A nanobody against TsaE, one substitution trial at a time

A methionine on a helix lies at the heart of this site, with a phenylalanine and leucines for neighbors and more polar residues around the rim. The site belongs to TsaE, a tRNA threonylcarbamoyladenosine biosynthesis protein from Chitinophagales, and the binder is a nanobody (VHH) of 114 residues. All the structures and binding effects described here are predicted by computation, and none has been measured.

Target sequence, possibly a single domain of the protein: MTKNFSLSSLERLPDLASEIFLFCPNKKIFALSGEMGSGKTTLIGALCRMLGVKDRVTSPTFPIVNEYYATGRISHIDLYRLNSISEVLNIGIEEYLAGNEYCFIEWPQLIKILLPSDTVFIKIECDKEKRKITITSS

Starting nanobody: QVQLVETGGGLVQPGGSLRLSCTASGFIYGIGIMTWYRQAPGKQRELVAVISADGSFSNYTDSVRGRFTISRDNTKNMVYLQMNSLKPEDTAVYYCNVMGSESWGQGTQVTVSS

Residues are numbered sequentially along each chain, without an antibody numbering scheme. Every substitution is in the nanobody, and each trial is made on and compared with the template, meaning the best design so far.

In the starting model, the nanobody's Ile33 and Met99 meet the target's hydrophobic patch around Met50 and Phe21. Its framework residue Leu47 and CDR2 residue Val50 rest against target Leu22, while framework Tyr37 hydrogen-bonds to target Asn26.

Trial 1. Ile33Leu + Ser52Tyr + Gly100Tyr is strongly disfavored by the calculation. In the template, Ile33 of CDR1 lies against the target's Phe21, Met50 and Leu51, Ser52 of CDR2 touches target Met50, and Gly100 of CDR3 makes a backbone hydrogen bond to target Asn26. The variant cannot be placed reliably on the target, so there are no new contacts to read. Tyrosines in place of such small residues could crowd the interface, but this trial cannot assign blame to any one substitution. The template stays as it is.

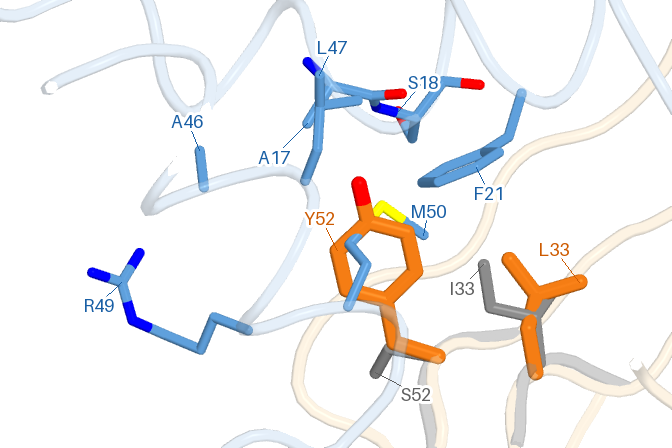
Ile33Leu and Ser52Tyr laid onto the earlier design's pose near target Ser18, Phe21, Arg49 and Met50, with old side chains in gray, new ones in orange and target residues in blue. Here and below, any dashes link polar atoms that lie close in one sampled model; some don't hold up in repeat predictions, and the text doesn't count them.

Trial 2. The calculation favors Ile33Leu alone, and it enters the template. Leucine meets the target's Phe21, Met50 and Leu51, just as isoleucine does. Elsewhere, the nanobody's Phe57 gains contact with target Asp15, and the Gly100 backbone gains a hydrogen bond to target Lys28. Leucine has the same size as isoleucine but branches one carbon farther from the backbone, which may let the nanobody settle more comfortably on this patch. The result also points to one or both tyrosines as the trouble in trial 1.

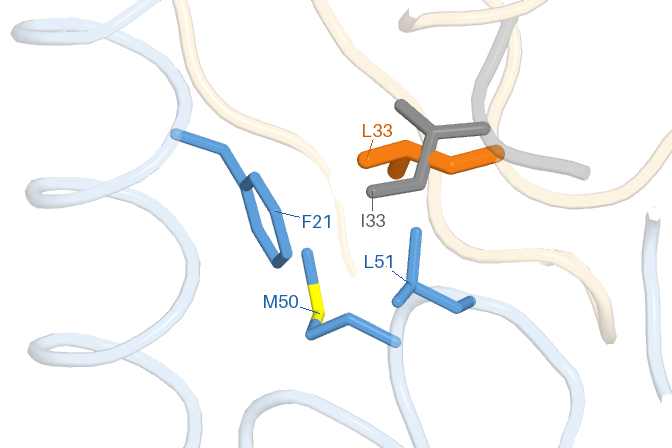
Ile33Leu beside the target's Phe21, Met50 and Leu51.

Trial 3. Met99Pro, in CDR3, is heavily disfavored and is dropped. Methionine lies along the target's Phe21, Pro25 and Asn26 and makes a backbone hydrogen bond to target Tyr102. Proline loses Phe21 and only grazes the others, and the neighboring Gly100 loses its bond to target Lys28. The nanobody's Tyr29 and Phe57 also give up contacts. Proline is short, rigid and lacks a backbone NH, so it probably costs both the reach of the side chain and the shape of the loop.

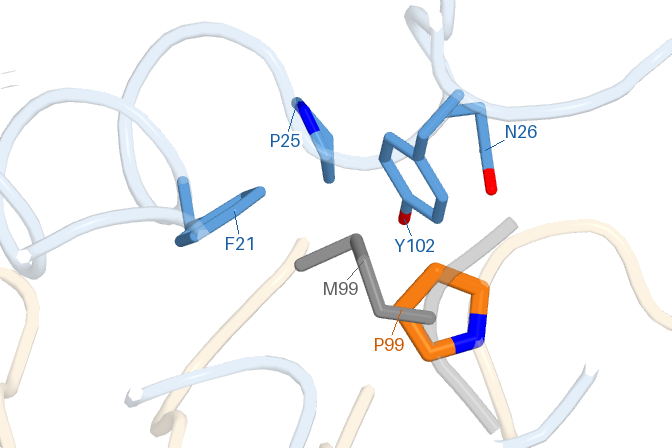
Met99Pro with the target's Phe21, Pro25, Asn26 and Tyr102.

Trial 4. Ile31Arg, in CDR1, is favored by the calculation and is carried forward. Isoleucine only brushes target Thr71, and arginine makes no lasting contact with the target. Nearby, the nanobody's Ile28 comes to rest on Thr71, while its Tyr29 loses contacts with target Tyr69, Thr71 and Gly72. A charged side chain may suit a position that faces mostly solvent, but the contacts do not account for the gain.

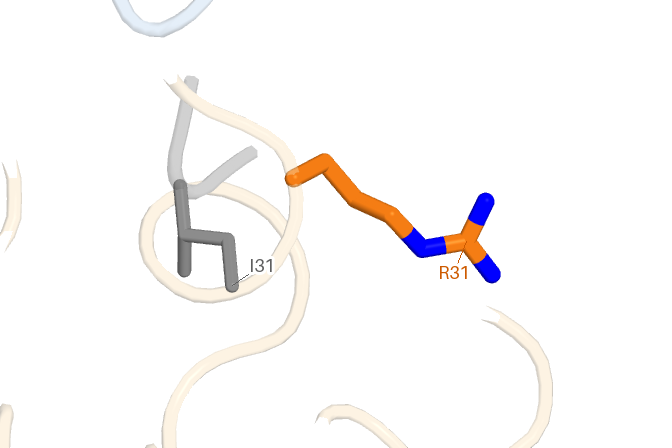
Ile31Arg, with no target residue near enough to be drawn.

Trial 5. With Leu33Val, the design is strongly disfavored, and leucine stays. The template's leucine reaches the target's Phe21, Met50 and Leu51, whereas the valine variant yields no trustworthy pose. Valine is just as much a hydrocarbon, but it is one carbon smaller than either leucine or isoleucine. It likely falls short of the patch, which would mean that a nonpolar side chain must also fill the space here.

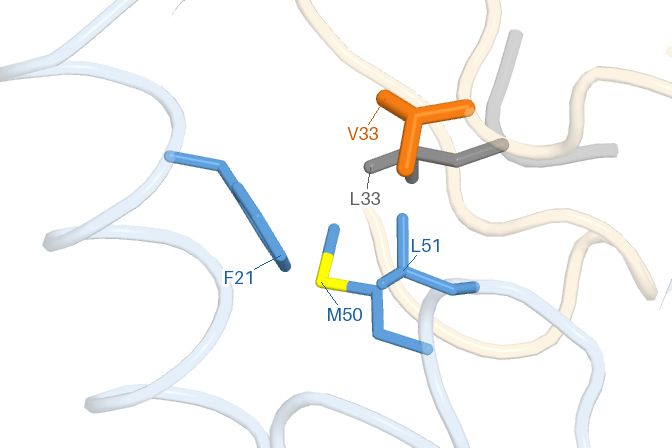
Leu33Val shown with the target's Phe21, Met50 and Leu51.

Trial 6. The calculation weighs heavily against Gly32Leu + Phe57Ala + Asn59Val, and none is kept. In the template, Gly32 of CDR1 skims the target's Leu51 and Thr71. In CDR2, Phe57 covers target Pro14, Asp15 and Ser18, and Asn59 hydrogen-bonds to target Ser18 and Glu19 while touching Leu22. No dependable binding geometry emerges for the variant. It adds bulk at a glycine, removes a ring and removes a polar amide all at once, and any of these could be responsible.

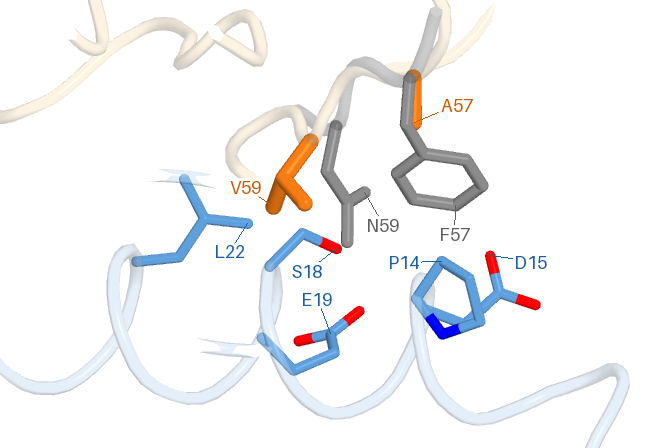
Asn59Val and Phe57Ala laid onto the earlier design's pose, near target Pro14, Asp15, Ser18, Glu19 and Leu22.

Trial 7. Phe57Ile is favored and joins the template. Where the ring spreads over the target's Pro14, Asp15 and Ser18, isoleucine touches only Pro14. Fewer contacts can therefore go with a better prediction. One reading is that a compact aliphatic group keeps the useful nonpolar contact with the proline without pressing on the polar residues beside it.

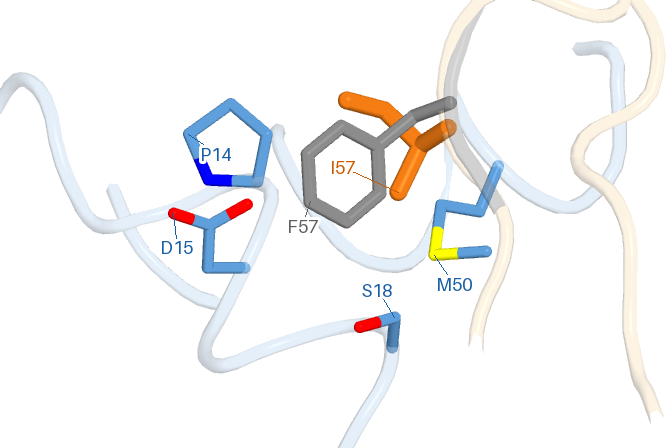
Phe57Ile near the target's Pro14, Asp15, Ser18 and Met50.

Trial 8. Asn59Asp is sharply disfavored by the calculation, so asparagine remains. Aspartate keeps the hydrogen bond to target Ser18 and touches Leu22, but it loses the bond to target Glu19 and puts a negative charge close to that glutamate. The nanobody's Ile57 shifts from target Pro14 to Met50, and its Leu47 and Thr61 lose contact with target Pro25 and Leu22, respectively. Asparagine and aspartate have nearly the same shape, so the likely cause is the exchange of a hydrogen-bond donor for a repelling charge.

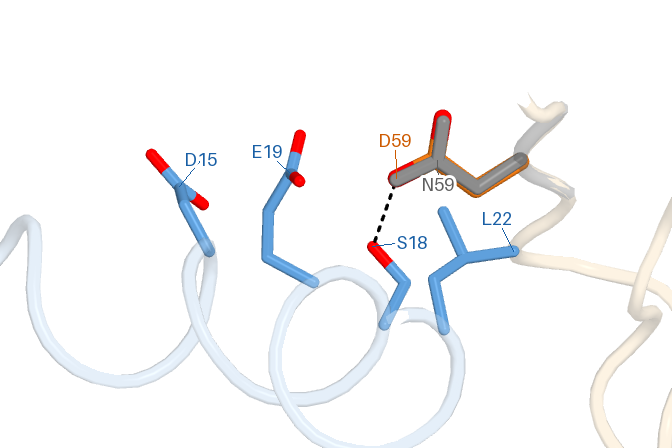
Asn59Asp with the target's Asp15, Ser18, Glu19 and Leu22.

Trial 9. Asn59Ile is likewise strongly disfavored and is set aside. The template's hydrogen bonds to target Ser18 and Glu19 are impossible for an isoleucine side chain, and the variant finds no convincing position on the target. Since isoleucine is uncharged, avoiding repulsion is apparently not enough. The position seems to need the amide's ability to pair with both target residues.

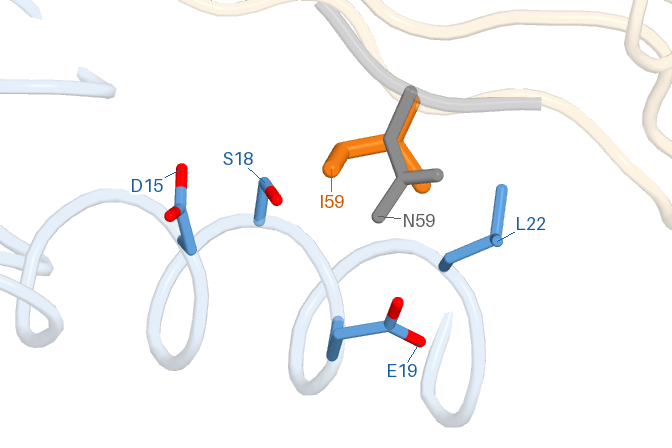
Asn59Ile laid onto the earlier design's pose, beside target Asp15, Ser18, Glu19 and Leu22.

Trial 10. Gly32Asp + Asn59Ala + Gly100Glu is disfavored by a wide margin, leaving the template unchanged. The modelled complex is too uncertain to show new contacts. Alanine cannot make the bonds from Asn59 to target Ser18 and Glu19. Acidic side chains also replace the glycine near target Leu51 and Thr71 and the glycine whose backbone bonds to target Asn26 and Lys28. Losing the amide is consistent with trials 8 and 9, but its share of the damage cannot be separated out.

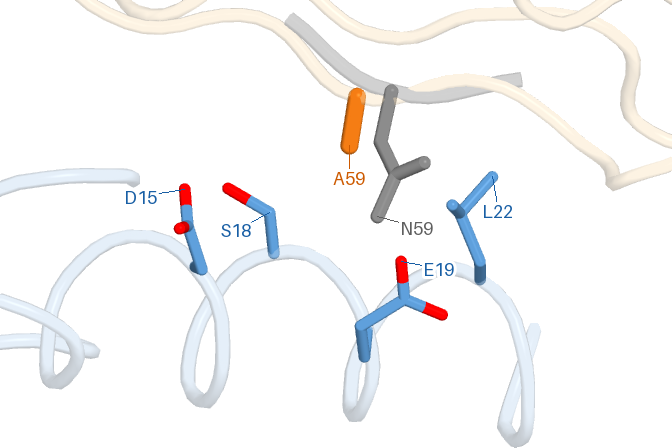
Asn59Ala near the target's Asp15, Ser18, Glu19 and Leu22.

Trial 11. The calculation favors Ile28Gln + Tyr29Arg + Ile57Val, and the template takes on all three. In CDR1, Ile28 and Tyr29 both lean on target Thr71 before the change. Afterward, Gln28 has no stable target contact, Arg29 lightly brushes target Tyr69 and Ala70, and the nanobody's Phe27 takes over at Thr71. In CDR2, Val57 keeps target Pro14 and adds Met50. Polar residues may suit the edge of CDR1, but this trial alone cannot say which substitution helps.

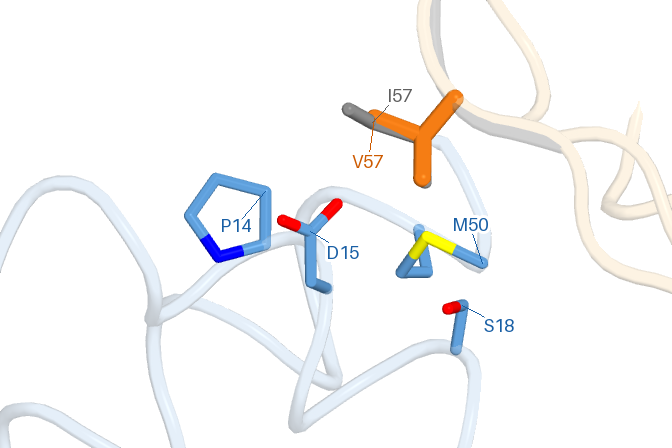
Ile57Val with the target's Pro14, Asp15, Ser18 and Met50.

Trial 12. Gly100Arg is strongly disfavored, and the glycine is retained. The backbone hydrogen bonds to target Asn26 and Lys28 disappear, and arginine lies against target Gly72 instead. Next door, the nanobody's Met99 leaves target Phe21, Pro25 and Asn26 for Leu51 and Tyr102. A new hydrogen bond from the nanobody's Glu102 to target Asn100 does not compensate. Glycine probably permits a close approach or backbone shape that a large side chain prevents, an idea that also fits trials 1 and 10.

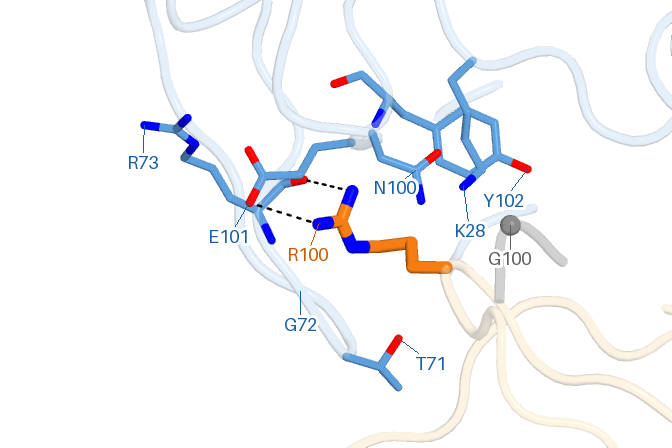
Gly100Arg, with the old binder laid onto the new pose, near target Lys28, Thr71, Gly72, Asn100 and Tyr102.

Trial 13. The calculation strongly disfavors Leu33Phe, which is not adopted. Phenylalanine keeps contact with target Met50 and forms a backbone hydrogen bond with it, but loses target Phe21 and Leu51 as the whole pose shifts. The nanobody's Tyr37 loses its bond to target Asn26, its Val50 leaves target Leu22, and its Phe27 leaves target Thr71. New contacts, including a salt bridge from nanobody Arg65 to target Glu19, do not rescue the design. Taken with the valine result, this suggests a narrow size window, with the ring too large for the original fit.

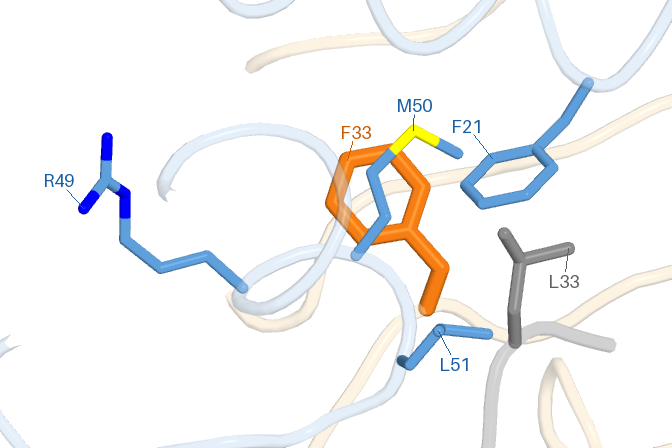
Leu33Phe beside the target's Phe21, Arg49, Met50 and Leu51.

Trial 14. Ala53Ile, in CDR2, is heavily disfavored by the calculation and is discarded. Alanine makes a backbone-to-backbone hydrogen bond with target Met50. Isoleucine loses it and has only glancing contact with target Arg49 and Gly52. The nanobody's Leu33 picks up a backbone bond to Met50 but loses target Leu51, which Met99 now touches, and the bond from Tyr37 to target Asn26 breaks. A bulky branched side chain probably holds the backbones apart, showing how a side chain can matter even where the backbone makes the contact.

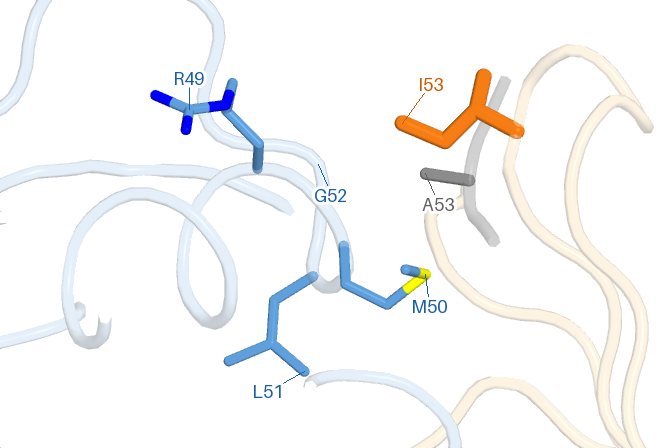
Ala53Ile with the target's Arg49, Met50, Leu51 and Gly52.

Trial 15. Gly32Tyr is strongly disfavored, and the template keeps glycine. Glycine only skims target Leu51 and Thr71, whereas tyrosine rests against target Ala70 and Thr71. In exchange, the nanobody's Phe27 loses Thr71 and its Val57 loses target Met50. The ring may displace its neighbors, or the loop may need glycine's flexibility just before Leu33. Either would fit the leucine and aspartate variants of trials 6 and 10, although those carry other substitutions.

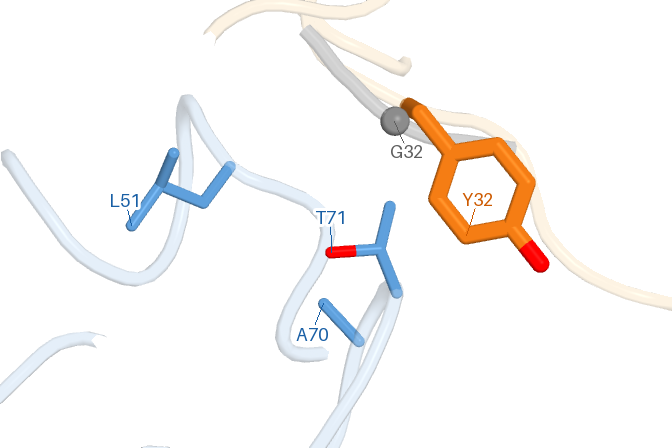
Gly32Tyr near the target's Leu51, Ala70 and Thr71.

Trial 16. Val57Ile leaves the prediction about level, so valine stays. Both side chains touch target Pro14, and only valine also meets target Met50, a contact that seems to count for little here. Because this reverses one part of trial 11, it suggests that the gain there comes mainly from Ile28Gln, Tyr29Arg or the pair.

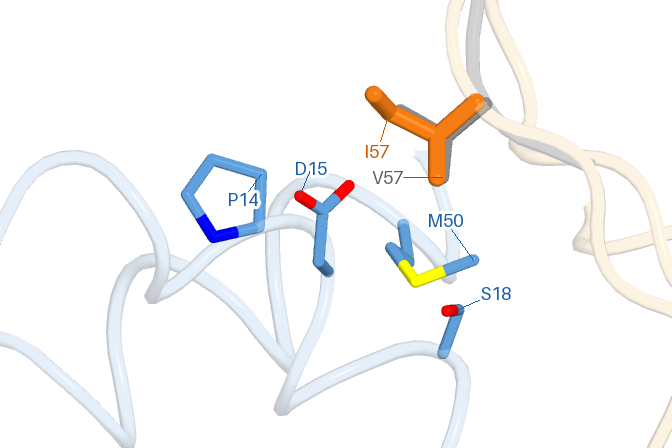
Val57Ile beside the target's Pro14, Asp15, Ser18 and Met50.

The best design overall is the template from trial 11, which differs from the start by Ile28Gln + Tyr29Arg + Ile31Arg + Ile33Leu + Phe57Val. The calculation strongly favors it over the starting nanobody and models its interface with confidence.

Final nanobody: QVQLVETGGGLVQPGGSLRLSCTASGFQRGRGLMTWYRQAPGKQRELVAVISADGSVSNYTDSVRGRFTISRDNTKNMVYLQMNSLKPEDTAVYYCNVMGSESWGQGTQVTVSS

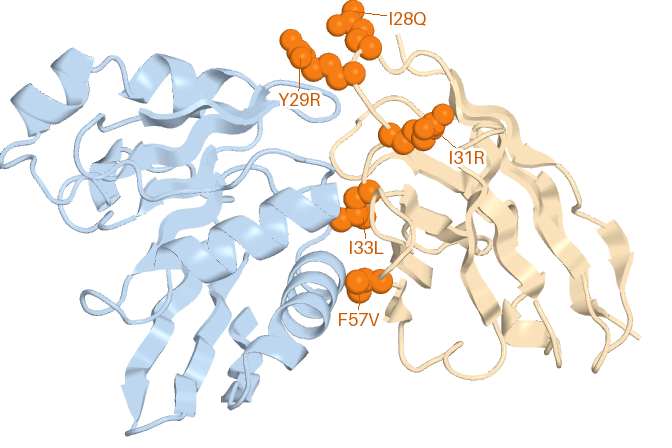
The whole final complex, with the target in pale blue, the nanobody in pale orange and the side chains that differ from the start as orange spheres.

For this target, the predictions favor a closely fitted nonpolar core. Leucine at nanobody position 33 suits the target's Phe21, Met50 and Leu51 better than isoleucine, and far better than valine or phenylalanine. Methionine at position 99 extends that core to target Pro25, and proline is a poor replacement. The nanobody's Leu47 and Val50 against target Leu22, and its Tyr37 bonded to target Asn26, support the modelled interface but are never varied.

Around the core, the predictions favor asparagine at nanobody position 59, paired with target Ser18 and Glu19, over an acidic or hydrophobic residue. They favor keeping Gly32, Ala53 and Gly100 small, the last two making backbone hydrogen bonds to the target. Position 57 does better with valine or isoleucine against target Pro14 than with phenylalanine. At the edge of CDR1, arginine at 31 and the pairing of Gln28 with Arg29 are favored despite little direct contact. What to avoid, by these predictions, is a negative charge beside target Glu19, a misfit at position 33, and added bulk where the nanobody's backbone runs close to the target.